# Shaping a minibinder for MraZ, swap by swap

The surface this binder covers on MraZ, a bacterial transcriptional regulator, runs from a helix bearing both charged and nonpolar side chains across to neighboring loops and the two ends of the target chain. The binder has 64 residues and lays two helices against this patch.

The target sequence: MFVGTFEHSLDDKGRVVLPSTFRSYVADRGFLSKLDGCLGLWTPEEFETVASLLRDRVREGQVSSDALRVFAADAAEVRPDSQGRISIPQRLRDFAGFERDLIVNGRLDRIEIWSVDRWNDVATTADQNLADAVVDLGI

The starting binder: NNEDRSLEASRKRRIAYLERQIGEAKEFIKKNSDNGEKTKAVKAELVSLEKKRKEAKKALAAAQ

Folding the sequences together gives this model.
């Protein structure tokens, strides 16, 4: 379970250090996915569970096949290095609007990674409970 | 029929996922009950999770 909000930075190679309290959960590997306005970083077990729930909802007509593709097929497997850094592929940095300064935020079942500007916009308009609404994963 | 059973099973899986998250959030709050700053965000997320579970249970009941 991921809890806490941390300010971190991308280096010039597109890497970000994970907060020490999060590292053990994704030490072998994690999965980066597109979420609304940010990236999600998941344990392998949680990623598989959420992807399965999304496939169910697509089958039922509740979620578009494009939303599943954005979440799962565009996802990237990442492996933290010996310093606890993950490399974020350029396409995902572009999607999330990353510059140098990032917010790494625990959302119980996942880590979220935000540009500071987008994080400040979300924090200004509502608490983080609204982050669930735009990609309606139902989780 | 197979589609009805699949829909019911899918909605039950979603409810089970939400109930697991609610249980973990409640355990965290209980374990850290003397630290209001540490639990504040988790209490807010718990409210959201319980709302989602209520809506998911209504959807399951409507399909049965």
């Amino acid at each position: 379970m991921f809890v806490g909000t941390f300010e971190h930075s991308l280096d010039d190679k597109g890497r970000v250090v994970l907060p020490s309290t999060f590292r053990s959960y994704v030490a072998d590997r994690g999965f980066l996915s597109k979420l609304d306005g940010c990236l999600g970083l998941w344990t392998p077990e949680e990623f598989e569970t959420v992807a399965s729930l999304l496939r169910d909802r697509v089958r039922e007509g509740q979620v578009s096949s494009d939303a599943l593709r954005v979440f799962a097929a565009d996802a990237a497997e990442v492996r933290p290095d010996s310093q606890g850094r993950i490399s974020i592929p350029q396409r995902l940095r572009d999607f999330a609007g990353f510059e140098r300064d990032l917010i790494v935020n625990g959302r119980l079942d996942r880590i979220e990674i935000w540009s500071v500007d987008r994080w400040n916009d979300v924090a200004t308009t509502a608490d983080q409970n609204l982050a669930d609404a735009v990609v309606d994963l139902g989780i | 029929n197979n589609e009805d059973r699949s829909l019911e099973a899918s909605r039950k899986r979603r409810i089970a996922y939400l109930e697991r998250q609610i249980g973990e959030a409640k355990e965290f709050i209980k374990k850290n009950s003397d630290n209001g700053e540490k639990t504040k965000a988790v209490k807010a997320e718990l409210v959201s999770l319980e709302k989602k579970r209520k809506e998911a249970k209504k959807a399951l009941a409507a399909a049965q």

Every structure and binding outcome described here is computed, not measured. Each round makes one or more swaps in the current lead, the best design so far, and only a variant that scores above it takes its place.

## 1. What does L18I do in the first helix?

Predicted binding is stronger, and L18I is carried forward. Neither leucine nor isoleucine keeps a consistent contact with MraZ here, so the contacts do not explain the gain. The differently branched side chain may settle better within the binder itself.

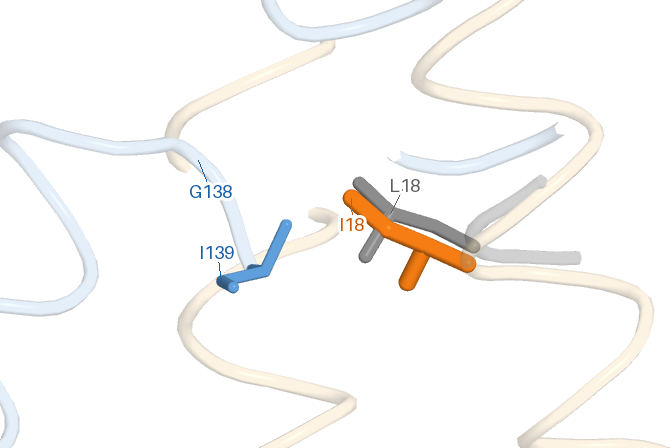
L18I near target G138 and I139, with the old side chain gray, the new one orange and target residues blue. These views use one predicted model apiece and draw its polar contacts as dashes; the text follows the consensus of the predictions, so the two can differ.

## 2. How does L49F fare in the second helix?

It scores far below the current lead. Leucine only grazes target L108, and with phenylalanine the binder cannot be placed reliably on MraZ. The larger, rigid ring may not fit the available space, so L49 stays.

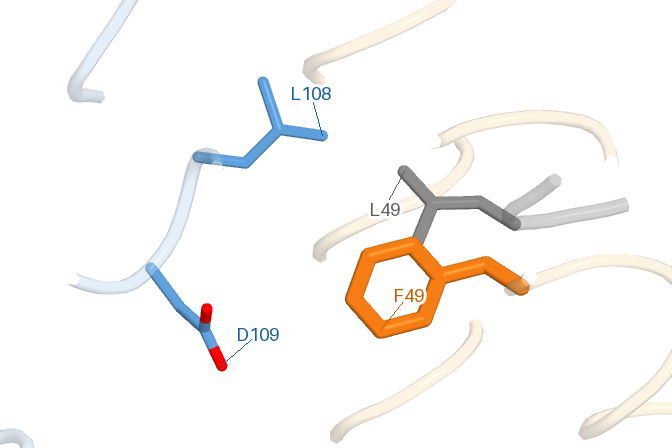
L49F beside target L108 and D109.

## 3. What happens with R13F?

Predicted binding is much weaker. In the first helix, binder R13 forms a salt bridge with target D56, despite lying near the positive target R59. Phenylalanine has no charge to offer the aspartate, and the variant finds no dependable binding position.

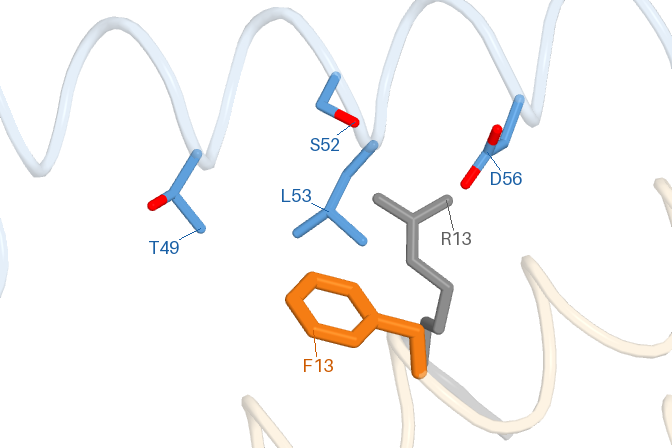
R13F laid onto the earlier design's pose, with target T49, S52, L53 and D56.

## 4. And what about R13Q?

This variant also falls far below the current lead, and its placement is uncertain. Glutamine can form hydrogen bonds but cannot replace the salt bridge to target D56. With both an aromatic and a neutral polar replacement faring badly, arginine's charge and reach probably matter, and R13 remains.

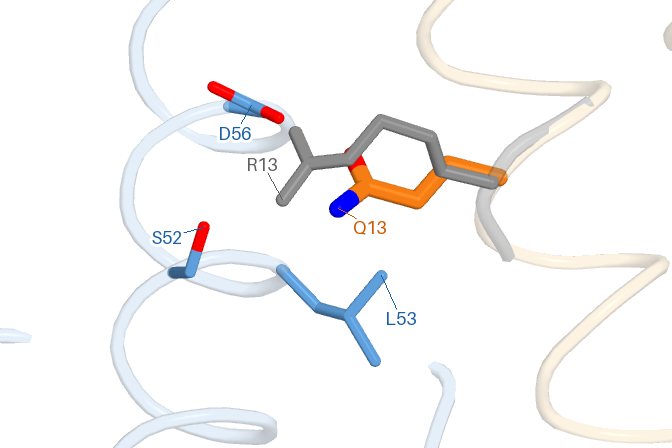
R13Q with target S52, L53 and D56.

## 5. What comes of Q21Y/F28D?

The pair makes predicted binding far weaker and is dropped. Along the first helix, binder Q21 rests against target D109, while binder F28 covers the nonpolar target M1 and V3. The variant gives no trustworthy arrangement to inspect. Putting a charge against that greasy patch is a plausible cost, but the bulky tyrosine could also contribute.

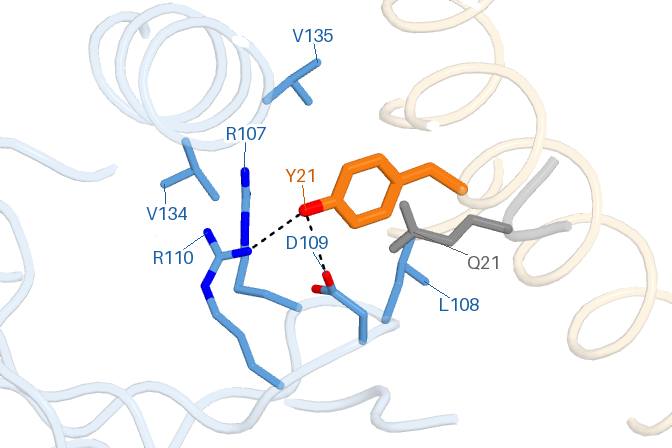
Q21Y among target R107, L108, D109, R110, V134 and V135.

## 6. How does the design respond to R14N?

It scores far below the current lead. Binder R14, in the first helix, lies against target R57 even though both are positive. Asparagine removes that repulsion, yet the complex is no longer predicted with confidence. The long arginine side chain may be worth more in packing than it costs in charge.

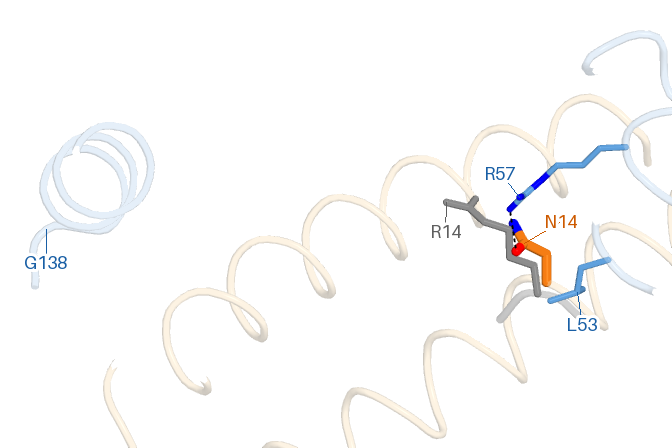
R14N near target L53, R57 and G138.

## 7. Where does K38D/E45D land?

Above the current lead, so both second-helix swaps are kept. Binder K38 only brushes target V3, whereas D38 sits against it. Binder D45 preserves what glutamate offers: a salt bridge to target R107 and packing against R107 and L108. Shorter side chains may let this helix fit more snugly, though neither swap can be credited alone.

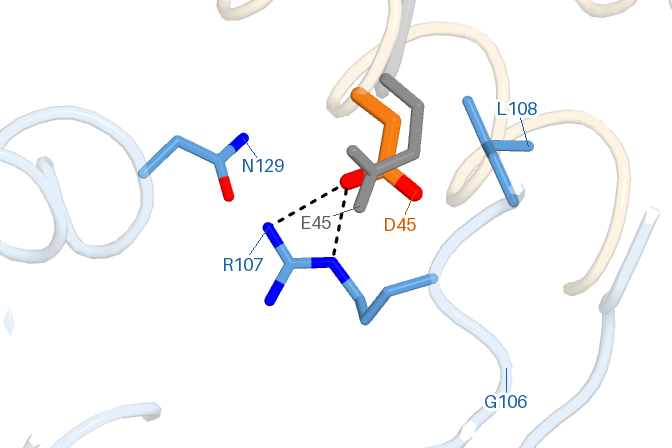
E45D with target G106, R107, L108 and N129.

## 8. What is the effect of R11H/R14Q?

Predicted binding is weaker, and both arginines stay. In the first helix, binder R11 skims target E60 and Q62, and histidine skims only E60. Binder Q14 trades arginine's close packing with target R57 for glancing contacts with L53, R57 and G138. That looser fit is a likely cause, although the swaps are not separated.

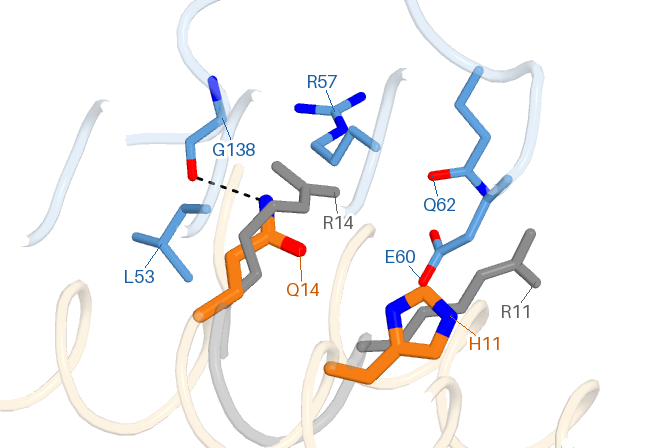
R14Q and R11H with target L53, R57, E60, Q62 and G138.

## 9. How does S10N/A44Q compare?

It scores far below the current lead. Binder S10, in the first helix, nestles against target D56 and hydrogen bonds to E60, while binder A44, in the second, just reaches target N129. Neither replacement holds a lasting contact, and binder V42 loses its packing with target L108. A small serine may suit this close approach, but either swap could be responsible.

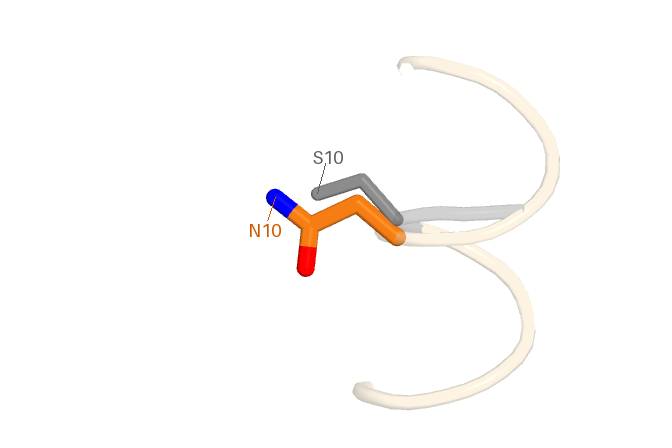
S10N, with the old binder laid onto the new pose and no target residue close enough to draw.

## 10. What does Q21L change?

Predicted binding becomes stronger, and this variant is now the current lead. Leucine rests against target D109, as glutamine does. One helical turn away, binder Y17 gains a hydrogen bond and packing with target E46, while binder R13 comes near the like-charged target R59. Leucine favors helices and may help seat the tyrosine.

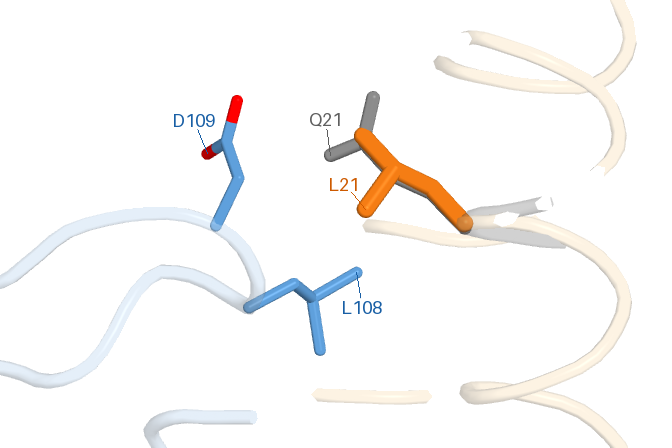
Q21L beside target L108 and D109.

## 11. What follows from L21T?

The design scores below the current lead, so L21 stays. Threonine leans on target L108 instead of D109. It is shorter than leucine, branches close to the backbone and is less comfortable in a helix, any of which might explain the loss.

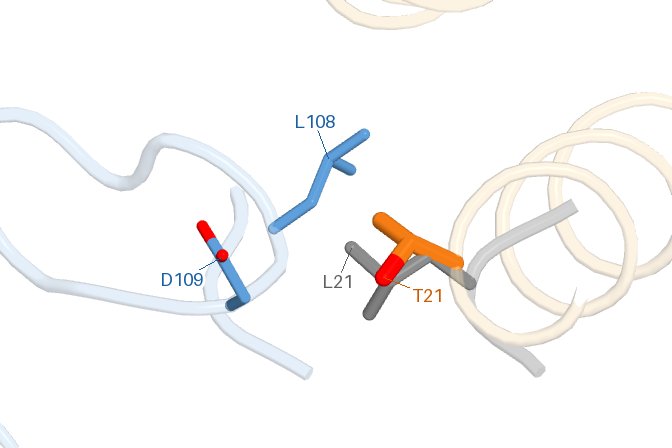
L21T beside target L108 and D109.

## 12. How does S6E/F28E turn out?

Predicted binding is far weaker, with no reliable placement of the binder. Near the start of the first helix, binder S6 has only a faint contact with target R59, whereas binder F28 covers target M1 and V3. As in round 5, an acid replacing the ring at a nonpolar patch is the natural suspect, but it again comes with another swap.

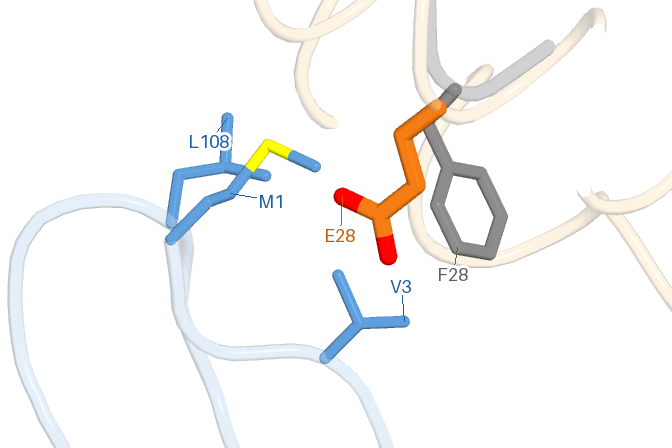
F28E laid onto the earlier design's pose, with target M1, V3 and L108.

## 13. What does R11Q do?

It scores about level with the current lead, which keeps R11. In that design, the arginine forms a salt bridge with target E60. Glutamine substitutes a hydrogen bond, and binder R14 loses its hydrogen bond to the backbone of target G138. This tolerance points toward R14Q as the trouble in round 8, though histidine at position 11 is untested alone.

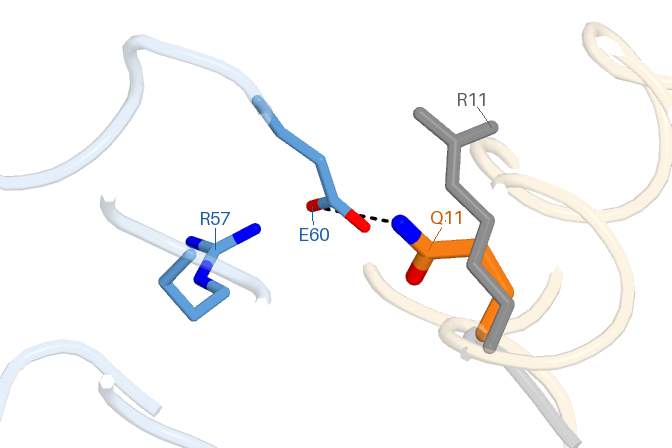
R11Q with target R57 and E60.

## 14. What is the result of R14W/F28M?

Predicted binding is much weaker, although both new side chains meet the target. Binder W14 lies against target L53 and R57 but lacks arginine's hydrogen bond to the G138 backbone. Binder M28 still covers target M1 and V3. Elsewhere, binder R11 loses its salt bridge to target E60, and binder Y17 loses its hold on target E46. Either swap may disturb the seating of the first helix, and neither is kept.

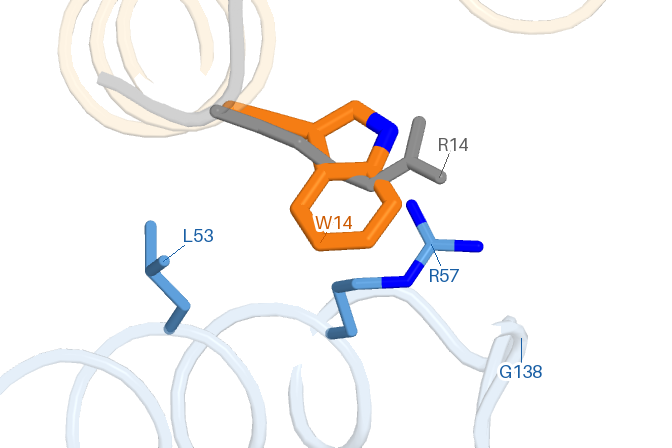
R14W near target L53, R57 and G138.

## 15. Where does S10F rank?

It scores below the current lead. Serine hydrogen bonds to target D56 and E60, whereas phenylalanine spreads across D56, R57 and E60 without those bonds. A small hydroxyl group seems to suit this acidic spot better than a broad nonpolar ring, so S10 remains.

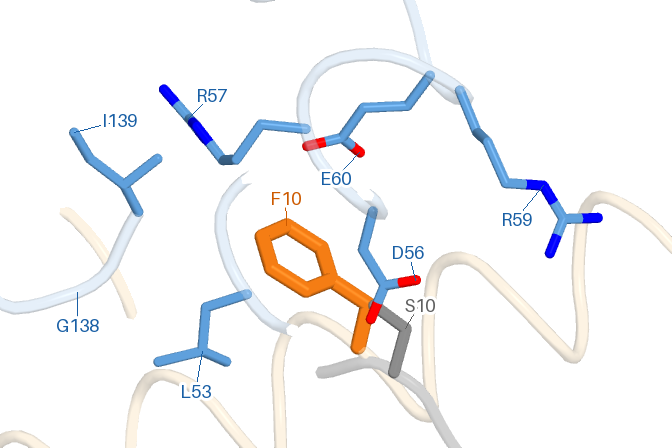
S10F among target L53, D56, R57, R59, E60, G138 and I139.

## 16. What happens with S6E/K52Q?

Predicted binding is essentially unchanged, and the current lead stands. Binder E6 gives up serine's light touch on target R59. In the second helix, Q52 loses lysine's packing and backbone hydrogen bond with target I139, and the bond from binder R14 to target G138 also disappears. These contacts appear dispensable, and the tolerance of S6E here adds to the case against F28E in round 12.

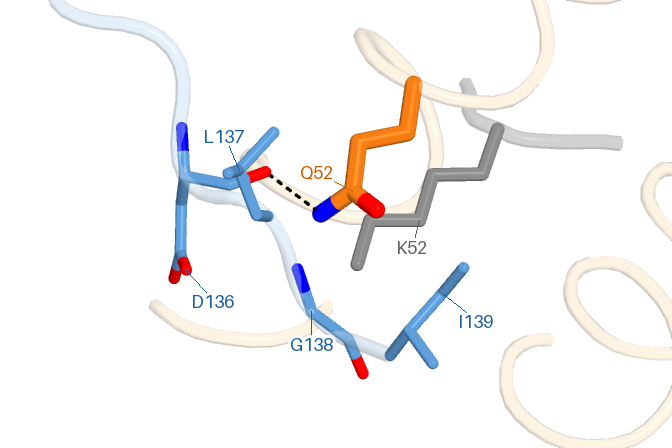
K52Q near target D136, L137, G138 and I139.

## 17. How does R11N fare?

It scores about the same as the current lead and is not adopted. Asparagine makes no persistent target contact, so the salt bridge to target E60 is gone, as is the bond between binder R14 and target G138. The bridge seems to add little, perhaps because water competes for these charges.

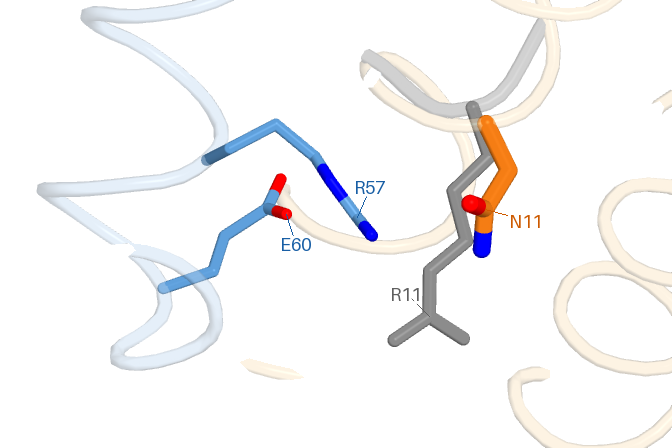
R11N with target R57 and E60.

## 18. What comes of Y17A/K52R?

Predicted binding is far weaker, and the pair is set aside. Binder Y17 lies across target E46, T49, V50, L53 and D109, hydrogen bonding to both acids, and alanine keeps none of this. Binder R52 retains the contacts with target I139 and adds a salt bridge to D109 and packing with V134 and V135, though it nears the positive target R110.

The binder also shifts. Its L7 moves from target E60 to D56, its S10 lets go of both, and its R14 pairs with target E46 and D109. Losing the tyrosine anchor is the likelier cause, but the swaps are not tested separately.

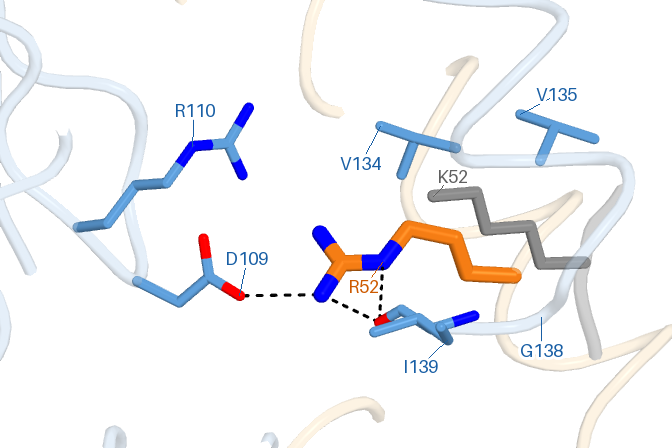
K52R among target D109, R110, V134, V135, G138 and I139.

## What does MraZ want from a binder?

The best design overall is the one from round 10, carrying L18I/Q21L/K38D/E45D. It scores far above the start, and its interface is predicted with confidence.

Its sequence: NNEDRSLEASRKRRIAYIERLIGEAKEFIKKNSDNGEDTKAVKADLVSLEKKRKEAKKALAAAQ

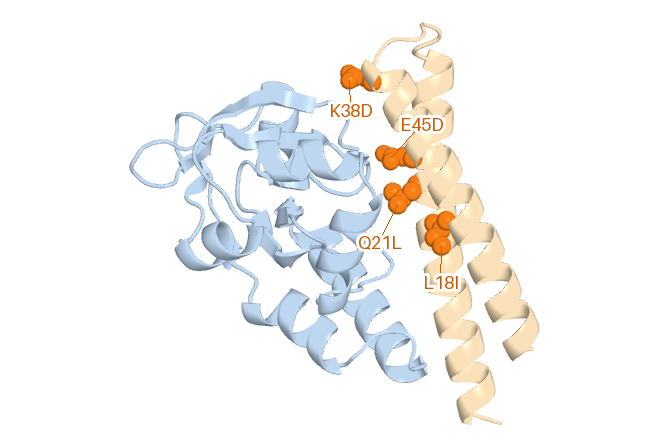
The whole final complex, with the target pale blue, the binder pale orange and the side chains that differ from the start as orange spheres.

The predictions favor a first helix that matches the mixed chemistry of the target's helix. That means a small hydrogen-bonding serine at binder position 10 for target D56 and E60, an arginine at 13 for target D56, and a long arginine at 14 alongside target R57. Paired swaps also suggest keeping a tyrosine at 17, which spans nonpolar and acidic target residues, and a phenylalanine at 28 over target M1 and V3. Leucine is the best residue tried at 21, and isoleucine is preferred to leucine at 18.

On the second helix, the favored design has aspartates at both 38 and 45, the latter pairing with target R107, while binder V42 meets target V3 and L108. Binder positions 6, 11 and 52 appear to accept some polar replacements.

The predictions disfavor phenylalanine at binder positions 10 and 49, threonine at 21, and every tested variant that gives up R13, R14, Y17 or F28. Extra contacts alone do not ensure stronger predicted binding: the size and chemistry of each side chain have to suit the patch it faces.